Mutating a nanobody against FolC

The starting design is a nanobody (VHH) modelled on the FolC bifunctional protein of Blattabacterium sp., lying across a helix and a neighboring strand. All structures here, and every gain, loss or neutral effect, are computational estimates rather than measurements.

Target sequence: MVNKQLKKESYEKLHLVLGFVREKKVDKLLKHFPVESFYYFCQPNIDRKYSIYDLIILINKLFKNRDRINFYPSVIKAFLYAKSKASKNDLILISGSTFVVSEILLYYKNFFLTFE

Starting nanobody: QVQLQESGGGLVQAGGSLRLSCAASGTIFSDDLTGWYRQAPGKERELVAGISLSGTAVYADSVKGRFTISRDNAKNTVYLQMNSLKPEDTAVYYCAVIPVGGLVSGENYNYWGQGTQVTVSS

The two are predicted to dock like this:
């Protein structure tokens, strides 16, 4: 599913903001992303989170080259860092859990409410 | 700018114990994980254990119950107590810092020490 959508998009670099729930088969999910992607792993702010420290153990088993791998304790920090590194021709994909997407959407909603 | 210095490696009989130390110079950020990787001949390196400044520790399944990671924040030093050593624990052990979190300004961190050999004879 995600791989088919990525093939439809035109982009130079892919930046992946990924956070998971504890039960997710992360290794199986990661096989669907291009090898040359930039990874911004995080943890959603929920009790069922796959903690960033447990992810570090797993990701270090799965990836030989870590030059493109980053870890963040929060979804928003990971997202903001990915935005800071992405150029205009890059794509940022937010995935791994609906909780990750929800946190980013809530961040923007609260931003407008705070400054209006 | 973190520099890492490991010590405590050596030759030990199976069932024995060793304690590795990793002294860090420079700034380690609060969410960063400091710990050890190991690499045996012909194998991929693996993260063995790590600990944050707050004391959150994680372990590879292969060492849980036998290895304990701890830290002394005053000395900026991390220790790996390795008990019930097996021949398959034989490897070069590298101290490393894995950055976690923030908008980090420095991109050229020294993530690795020089390595210390641990050899477990049967």
């Amino acid at each position: 599913m995600v791989n088919k959508q990525l093939k439809k998009e035109s982009y130079e670099k892919l930046h992946l903001v990924l956070g998971f729930v504890r039960e997710k088969k992360v290794d199986k999910l990661l096989k669907h992303f291009p090898v040359e992607s930039f990874y911004y792993f995080c943890q959603p702010n929920i009790d069922r989170k796959y903690s960033i420290y447990d992810l570090i153990i797993l990701i270090n088993k799965l990836f030989k080259n870590r030059d493109r791998i980053n870890f963040y304790p929060s979804v928003i920090k990971a997202f903001l860092y990915a935005k800071s590194k992405a150029s205009k021709n890059d794509l940022i994909l937010i995935s791994g859990s609906t909780f990750v997407v929800s946190e980013i959407l809530l961040y923007y909603k609260n931003f407008f409410l705070t400054f209006e | 700018q973190v520099q890492l210095q490991e010590s405590g490696g050596g030759l030990v009989q199976a069932g024995g114990s060793l304690r590795l130390s990793c002294a860090a110079s420079g700034t380690i950020f609060s969410d960063d994980l400091t710990g050890w990787y190991r690499q045996a001949p012909g194998k991929e390196r693996e993260l063995v254990a790590g600990i944050s400044l707050s004391g959150t520790a994680v372990y590879a399944d292969s060492v849980k119950g036998r290895f304990t990671i701890s830290r002394d924040n005053a000395k900026n030093t991390v220790y790996l107590q390795m008990n019930s050593l097996k021949p398959e624990d034989t490897a070069v052990y590298y101290c490393a810092v894995i950055p976690v979190g923030g908008l980090v300004s420095g991109e050229n961190y020294n993530y690795w020490g020089q390595g210390t050999q641990v050899t477990v004879s049967s």

Numbering runs sequentially along each chain, not by an antibody scheme. On the helix, the target's Y53, I56 and I57 are covered by the binder's L33 (CDR1), T56 and V58 (CDR2), I98 (CDR3) and L47 (framework). Binder D31 makes a backbone hydrogen bond to target Y53. From the framework, Y37 hydrogen-bonds to target N60 and E44 forms a salt bridge with target K64. In CDR3, V100 rests against the target's I52, F71 and Y72, while G101 pairs backbone to backbone with F71. Each round mutates the binder and is compared with the template, the best design so far.

Round 1 tries L33F/V58A/V100L, and the predicted effect is neutral. F33 and A58 keep their predecessors' partners on the target helix, but L100 trades the target's I52, F71 and Y72 for Y53 and P73. The pose shifts, costing binder D31 its hydrogen bond and Y37 its packing on target N60. Gains and losses may cancel, and the starting design remains the template.

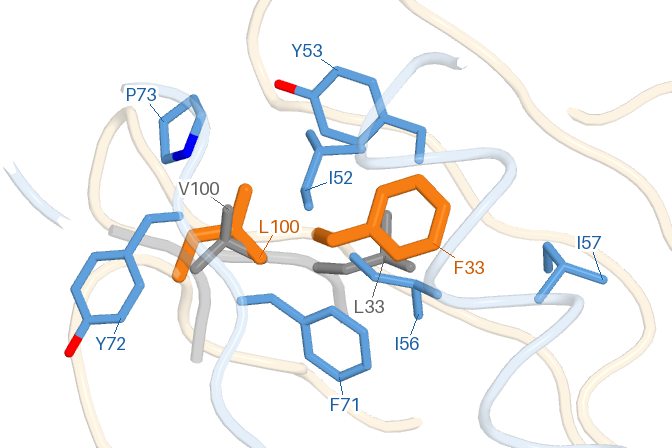
V100L and L33F near target I52, Y53, I56 and F71, with old side chains in gray, new ones in orange and target residues in blue. Only one of the repeated predictions is pictured each time, with dashes for its possible hydrogen bonds; the description keeps to bonds found in a majority of the models.

Round 2, L103G/E107G/N108T in CDR3, is predicted to stabilize the complex. N108 had no steady partner, whereas T108 packs against the target's I69 and N70. Position 103 stays out of contact, position 107 moves from grazing target Y81 to grazing N70, and binder I98 loses its packing on target I56. The glycines may let the loop settle along the strand, though no mutation is tested alone. This becomes the template.

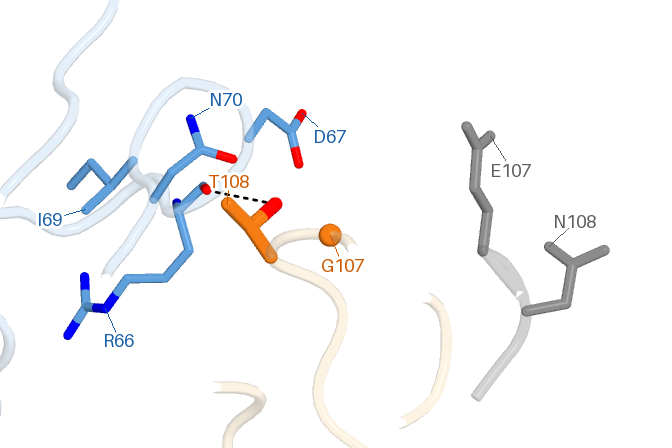
N108T and E107G beside target R66, I69 and N70, with the old binder laid onto the new pose.

In round 3, L33P/S52N is predicted to destabilize the complex severely. No reliable binding mode emerges. In the template both binder residues lean on target Y53, and L33 also on I56, so changing them together may unsettle the hold on the helix. Both mutations are dropped.

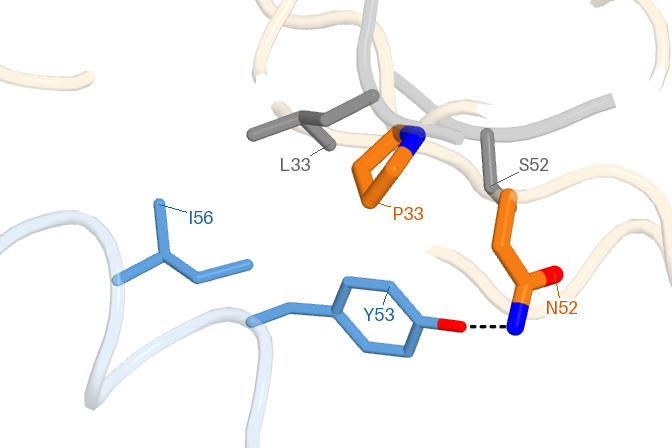
L33P and S52N near target Y53 and I56.

Round 4 tests L33P/T108S, with essentially no predicted change. In a shifted pose, P33 lies on the target's I56 and I57, and S108 loses the strand. Binder D31 and Y37 give up their hydrogen bonds, but S52 gains one to target D54 and L47 reaches target K61. Proline can thus be accommodated at 33, which casts suspicion on S52N, alone or in combination, in round 3. The template stands.

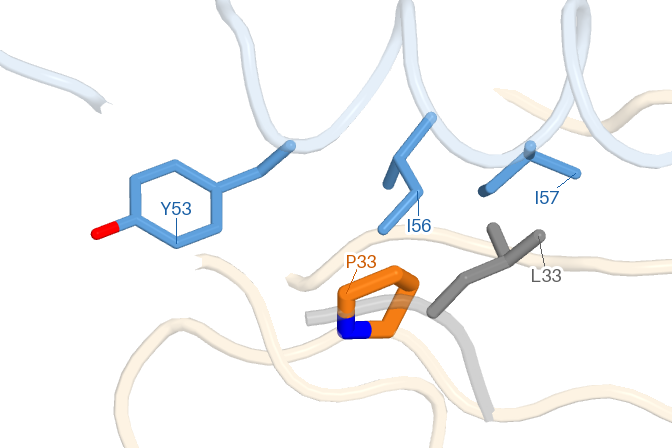
L33P against target Y53, I56 and I57, with the old binder laid onto the new pose.

For round 5, L33F/V58A, the predicted effect is positive. F33 keeps the target's Y53 and I56 and adds I57, while the smaller A58 still touches Y53 and I57. Binder T108 loses its packing on target N70. A broad ring beside a small neighbor plausibly fits this hydrophobic helix face well. The pair, neutral in round 1 alongside V100L and with the original CDR3 otherwise intact, joins the template.

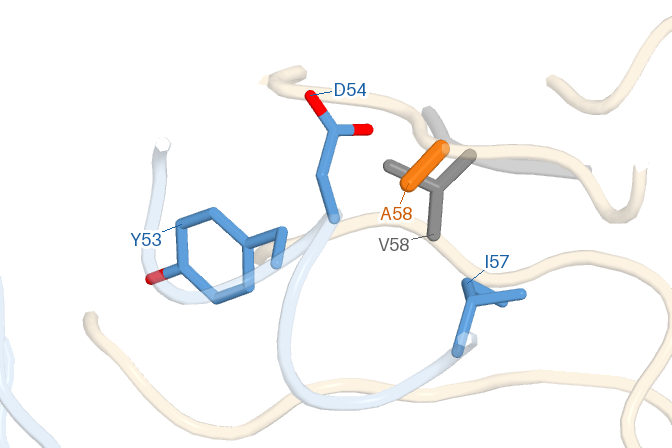
V58A beside target Y53, D54 and I57.

Round 6 brings S30K/V100L/S105R and a strongly negative predicted effect. V100 lay against the target's F71, Y72 and P73, but L100 holds only P73. Binder D31 loses its hydrogen bond, and F33 slips off target I57. Neither 30 nor 105 has a steady partner before or after, so the added positive charges find nothing to pair with. None is kept.

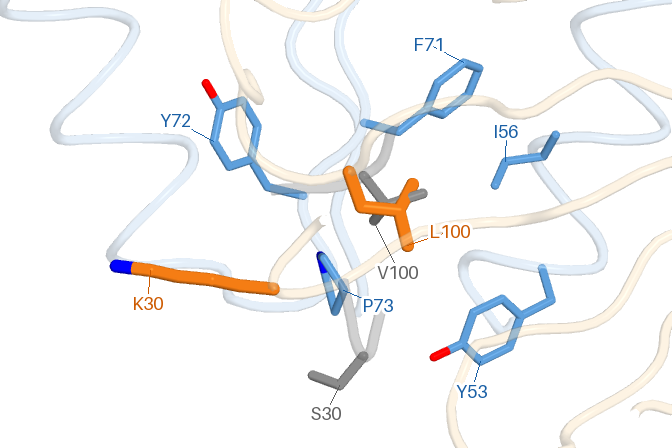
V100L and S30K with target Y53, F71, Y72 and P73.

P99R/V100L/N110Y, in round 7, is predicted to stabilize the complex. The pose shifts, and L100 now packs on the target's I52, F71 and P73, exchanging Y72 for I52. Binder G106 and T108 gain backbone hydrogen bonds to target Y72 and N70 respectively, while A58 leaves target I57. Position 99 remains without a steady partner, and the new Y110 only brushes the target's N60, R66 and F71. Removing the proline may free CDR3 to seat the leucine, whose fit seems to depend on its surroundings. All three enter the template.

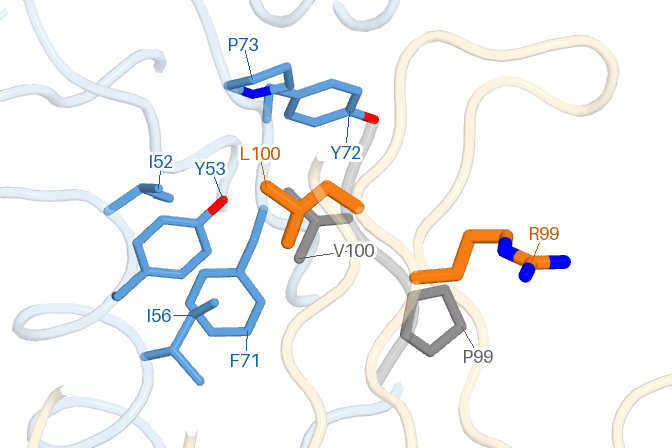
V100L and P99R near target I52, F71, Y72 and P73.

Round 8, F33Y/Y59R/G106P, is predicted to destabilize the complex heavily. Y33 hydrogen-bonds to the backbone of target Y53 but loses I57, and binder D31 loses both its bond to Y53 and its packing on target P73. P106 keeps the bond to target Y72 and adds packing on Y81, while position 59 still only skims target I57. The new hydroxyl may disturb CDR1, though proline could also strain CDR3. The template is unchanged.

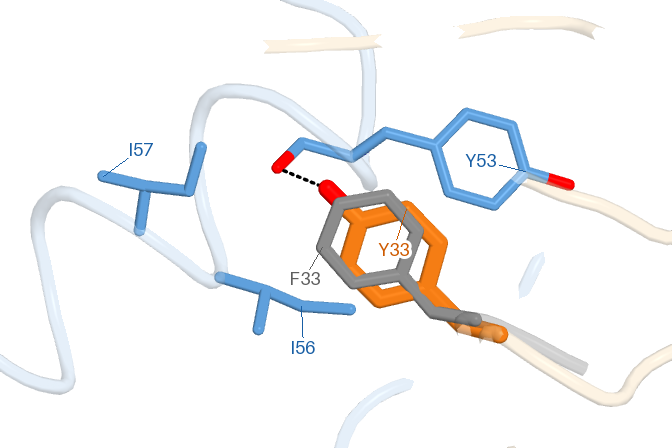
F33Y against target Y53, I56 and I57.

The predicted effect of S30V/G106V/G107V in round 9 is also strongly negative, and the variant has no dependable pose. In the template, S30 merely grazes target Y53, but G106 bonds to target Y72 and G107 runs close to N70, Y72 and Y81. Branched valines probably deny this stretch the room or backbone angles that glycine allows. The variant is discarded.

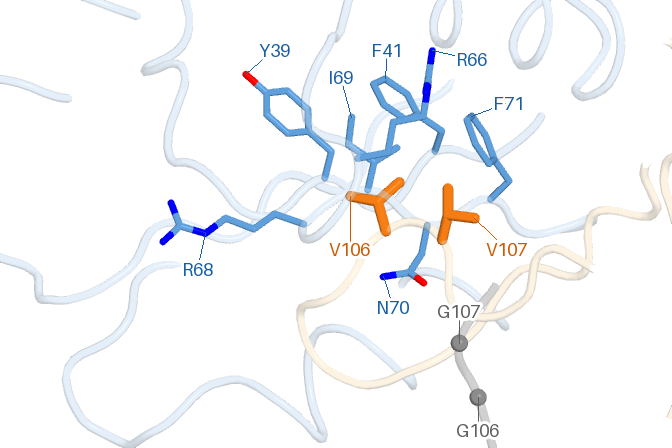
G106V and G107V near target I69, N70 and F71, with the variant laid onto the earlier design's pose.

Round 10 makes S30K/L100V, which is predicted to destabilize the complex. Lysine at 30 touches target Y53 as lightly as serine did. V100 keeps target F71 and picks up Y72 but loses I52 and P73, and binder A58 regains target I57. Leucine's reach seems useful in this pose, although the lysine could share the blame. L100 stays.

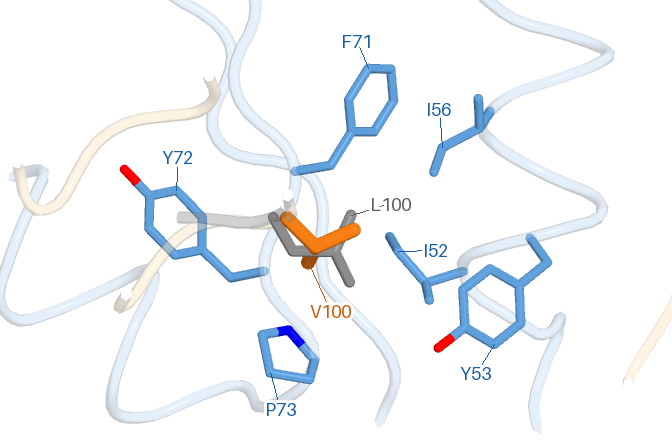
L100V among target I52, F71, Y72 and P73.

With G107S/T108Y, round 11 gives a large predicted destabilization and no trustworthy pose. The template's T108 packs on target N70 and hydrogen-bonds both to it and to the backbone of F71. A bulky tyrosine is unlikely to reproduce that close fit, and serine at 107 may add crowding near the target's Y72 and Y81. Neither is adopted.

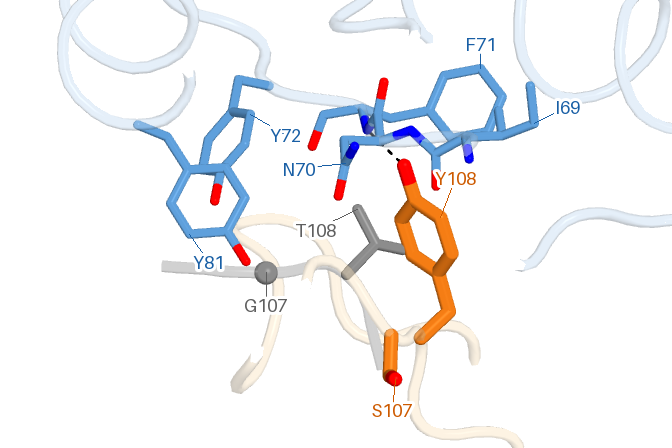
T108Y and G107S beside target N70, F71, Y72 and Y81.

In round 12 the mutations are S30G/L100I/G102R, and the predicted effect is negative. I100 keeps the target's F71 and P73 but, like valine, misses I52, perhaps because it branches closer to the backbone. G30 still grazes target Y53, and R102 only brushes Y72. Binder D31 loses target P73, while new contacts from A58 to target I57 and G103 to target Y72 apparently do not compensate. The template holds.

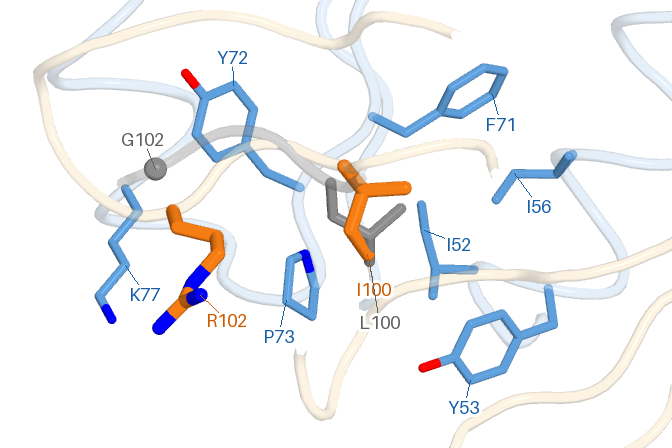
L100I and G102R with target I52, F71, P73 and K77.

Round 13, Y59M/G101Y/G106D, is predicted to destabilize the complex. Y101 packs on the target's P73 and K77 and hydrogen-bonds to K77, but glycine's backbone pairing with F71 disappears. D106 likewise swaps the bond to target Y72 for packing on Y81, to which binder G107 now bonds. Position 59 remains at the fringe of target I57. These new contacts seem a poor exchange for the bonds along the strand, and the mutations are set aside.

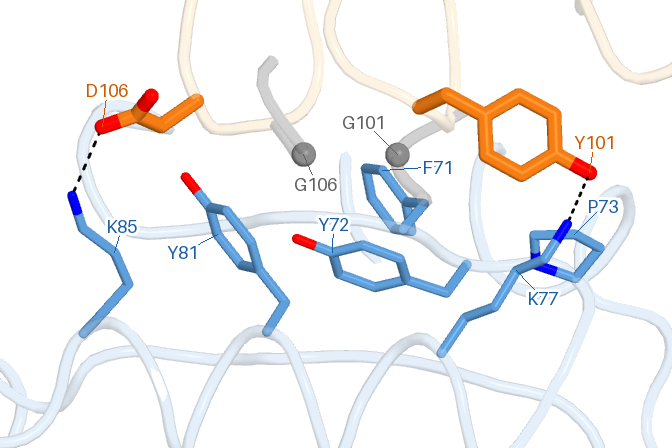
G101Y and G106D near target F71, P73, K77 and Y81.

F33M/G102N, in round 14, leaves predicted stability about the same. M33 covers the target's Y53, I56 and I57 just as phenylalanine did, suggesting that hydrophobic coverage matters more than aromaticity. N102, like glycine, only skims the target's Y72 and K77. Binder A58 regains target I57, while G106 loses its bond to Y72. The template is retained.

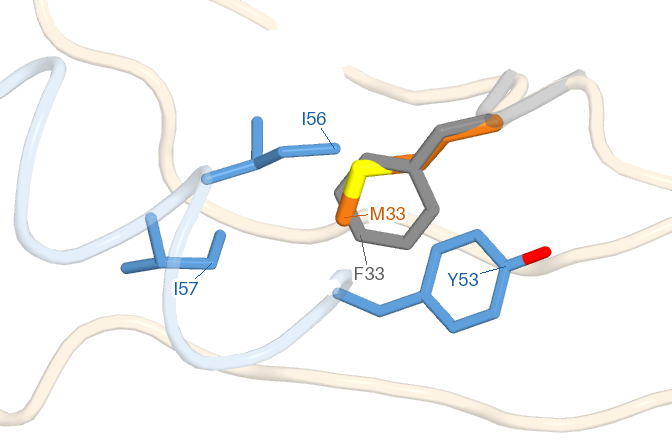
F33M against target Y53, I56 and I57.

Round 15 tests Y59V/L100A, and the predicted effect is sharply negative. A100 reaches only target P73, probably leaving the hydrophobic site at I52 and F71 underfilled. V59 loses tyrosine's faint touch on target I57. Binder D31 also loses its hydrogen bond, and A58 moves from the target's Y53 and D54 to I57. Both mutations are rejected.

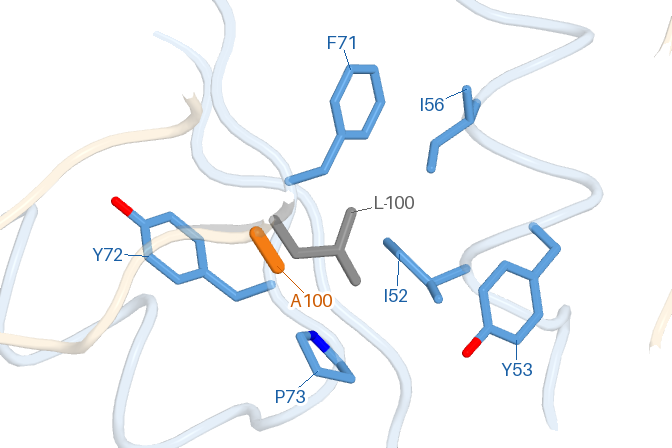
L100A with target I52, F71 and P73.

S52F/I98F/G102Y is predicted in round 16 to destabilize the complex greatly, and no pose can be trusted. In the template, S52 sits against target Y53, I98 grazes target I56, and G102 grazes the target's Y72 and K77. The rings may be too large for these places, but which one matters is unclear. None carries forward.

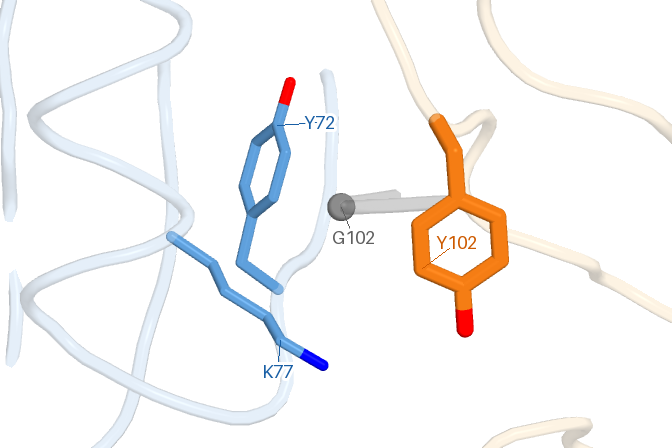
G102Y near target Y72 and K77, with the variant laid onto the earlier design's pose.

For round 17, F33Y/Y110L, the predicted effect is strongly negative, again without a reliable pose. Tyrosine at 33 adds a polar group against the target's Y53, I56 and I57, and the result echoes round 8. Leucine replaces a ring that only brushed the target's N60, R66 and F71 but might help support CDR3. The two effects cannot be separated, and the template stays.

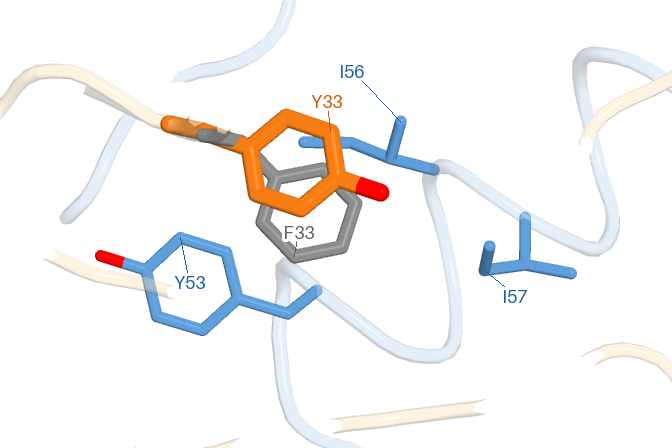
F33Y beside target Y53, I56 and I57, with the variant laid onto the earlier design's pose.

Round 18 introduces G101R/G102L, with a steep predicted destabilization and no convincing binding mode. G101 pairs with the backbone of target F71, and G102 lies near the target's Y72 and K77. Arginine may disrupt that pairing, as the tyrosine variant did, while bringing positive charge near K77. Leucine adds bulk next door. Both glycines remain.

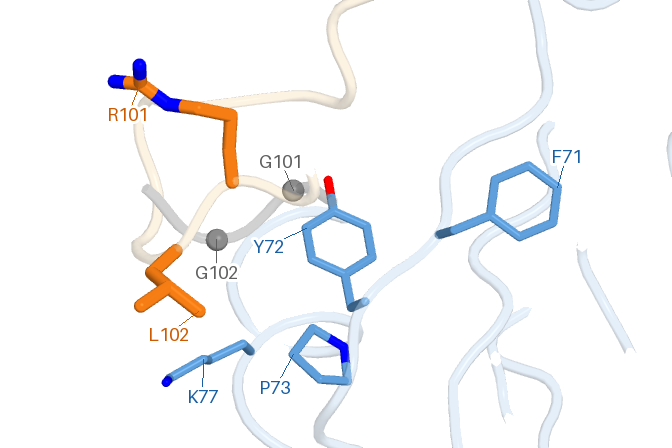
G101R and G102L near target F71, Y72, P73 and K77.

In round 19, A58D/G107E is predicted to destabilize the complex substantially. A58 packed on the target's Y53 and D54. D58 instead lies on I57 with its negative charge close to D54, a likely repulsion. E107 packs on target Y81, where glycine made only light contact. Binder Y110 gains a hydrogen bond to target N60, but Y37 loses its own, and D31 and L47 lose the target's P73 and I56 respectively. The variant is not kept.

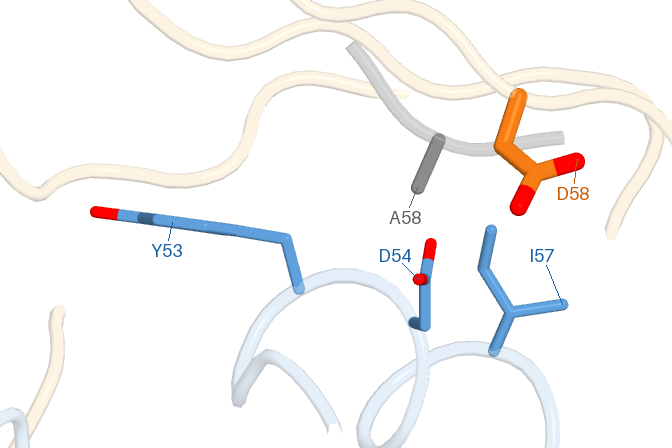
A58D beside target Y53, D54 and I57.

The best design overall is the template from round 7, carrying L33F/V58A/P99R/V100L/L103G/E107G/N108T/N110Y. Its interface is modelled with confidence, and it is predicted to form a far more stable complex than the starting design.

Final nanobody: QVQLQESGGGLVQAGGSLRLSCAASGTIFSDDFTGWYRQAPGKERELVAGISLSGTAAYADSVKGRFTISRDNAKNTVYLQMNSLKPEDTAVYYCAVIRLGGGVSGGTYYYWGQGTQVTVSS

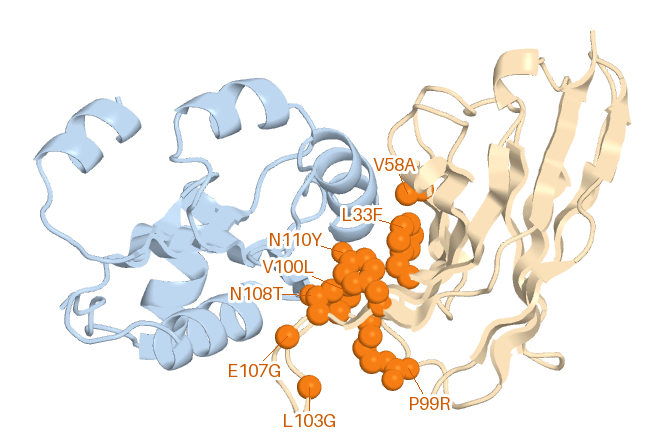
The whole final complex, with the target in pale blue, the binder in pale orange and side chains that differ from the start as orange spheres.

Against this target, the predictions favor hydrophobic cover on the helix and a close backbone fit along the strand, though most preferences are inferred from combined mutations. The target's Y53, I56 and I57 suit phenylalanine or methionine at binder position 33, with small residues at 52 and 58. Binder D31, Y37, E44, L47 and T56 complete this side, including the hydrogen bond to target N60 and the salt bridge to K64, but were never varied. The site formed by the target's I52, F71 and P73 suits leucine at 100, given the R99/Y110 loop. Along target N70 to Y72, the models favor glycines at binder 101, 106 and 107 and a compact threonine at 108, while 102 tolerates asparagine.

The predictions argue against tyrosine at 33, bulk at 52, negative charge at 58 beside target D54, and shorter or beta-branched residues at 100 in the final loop. They also disfavor replacing the glycines that line the strand, even when the larger side chains find contacts of their own.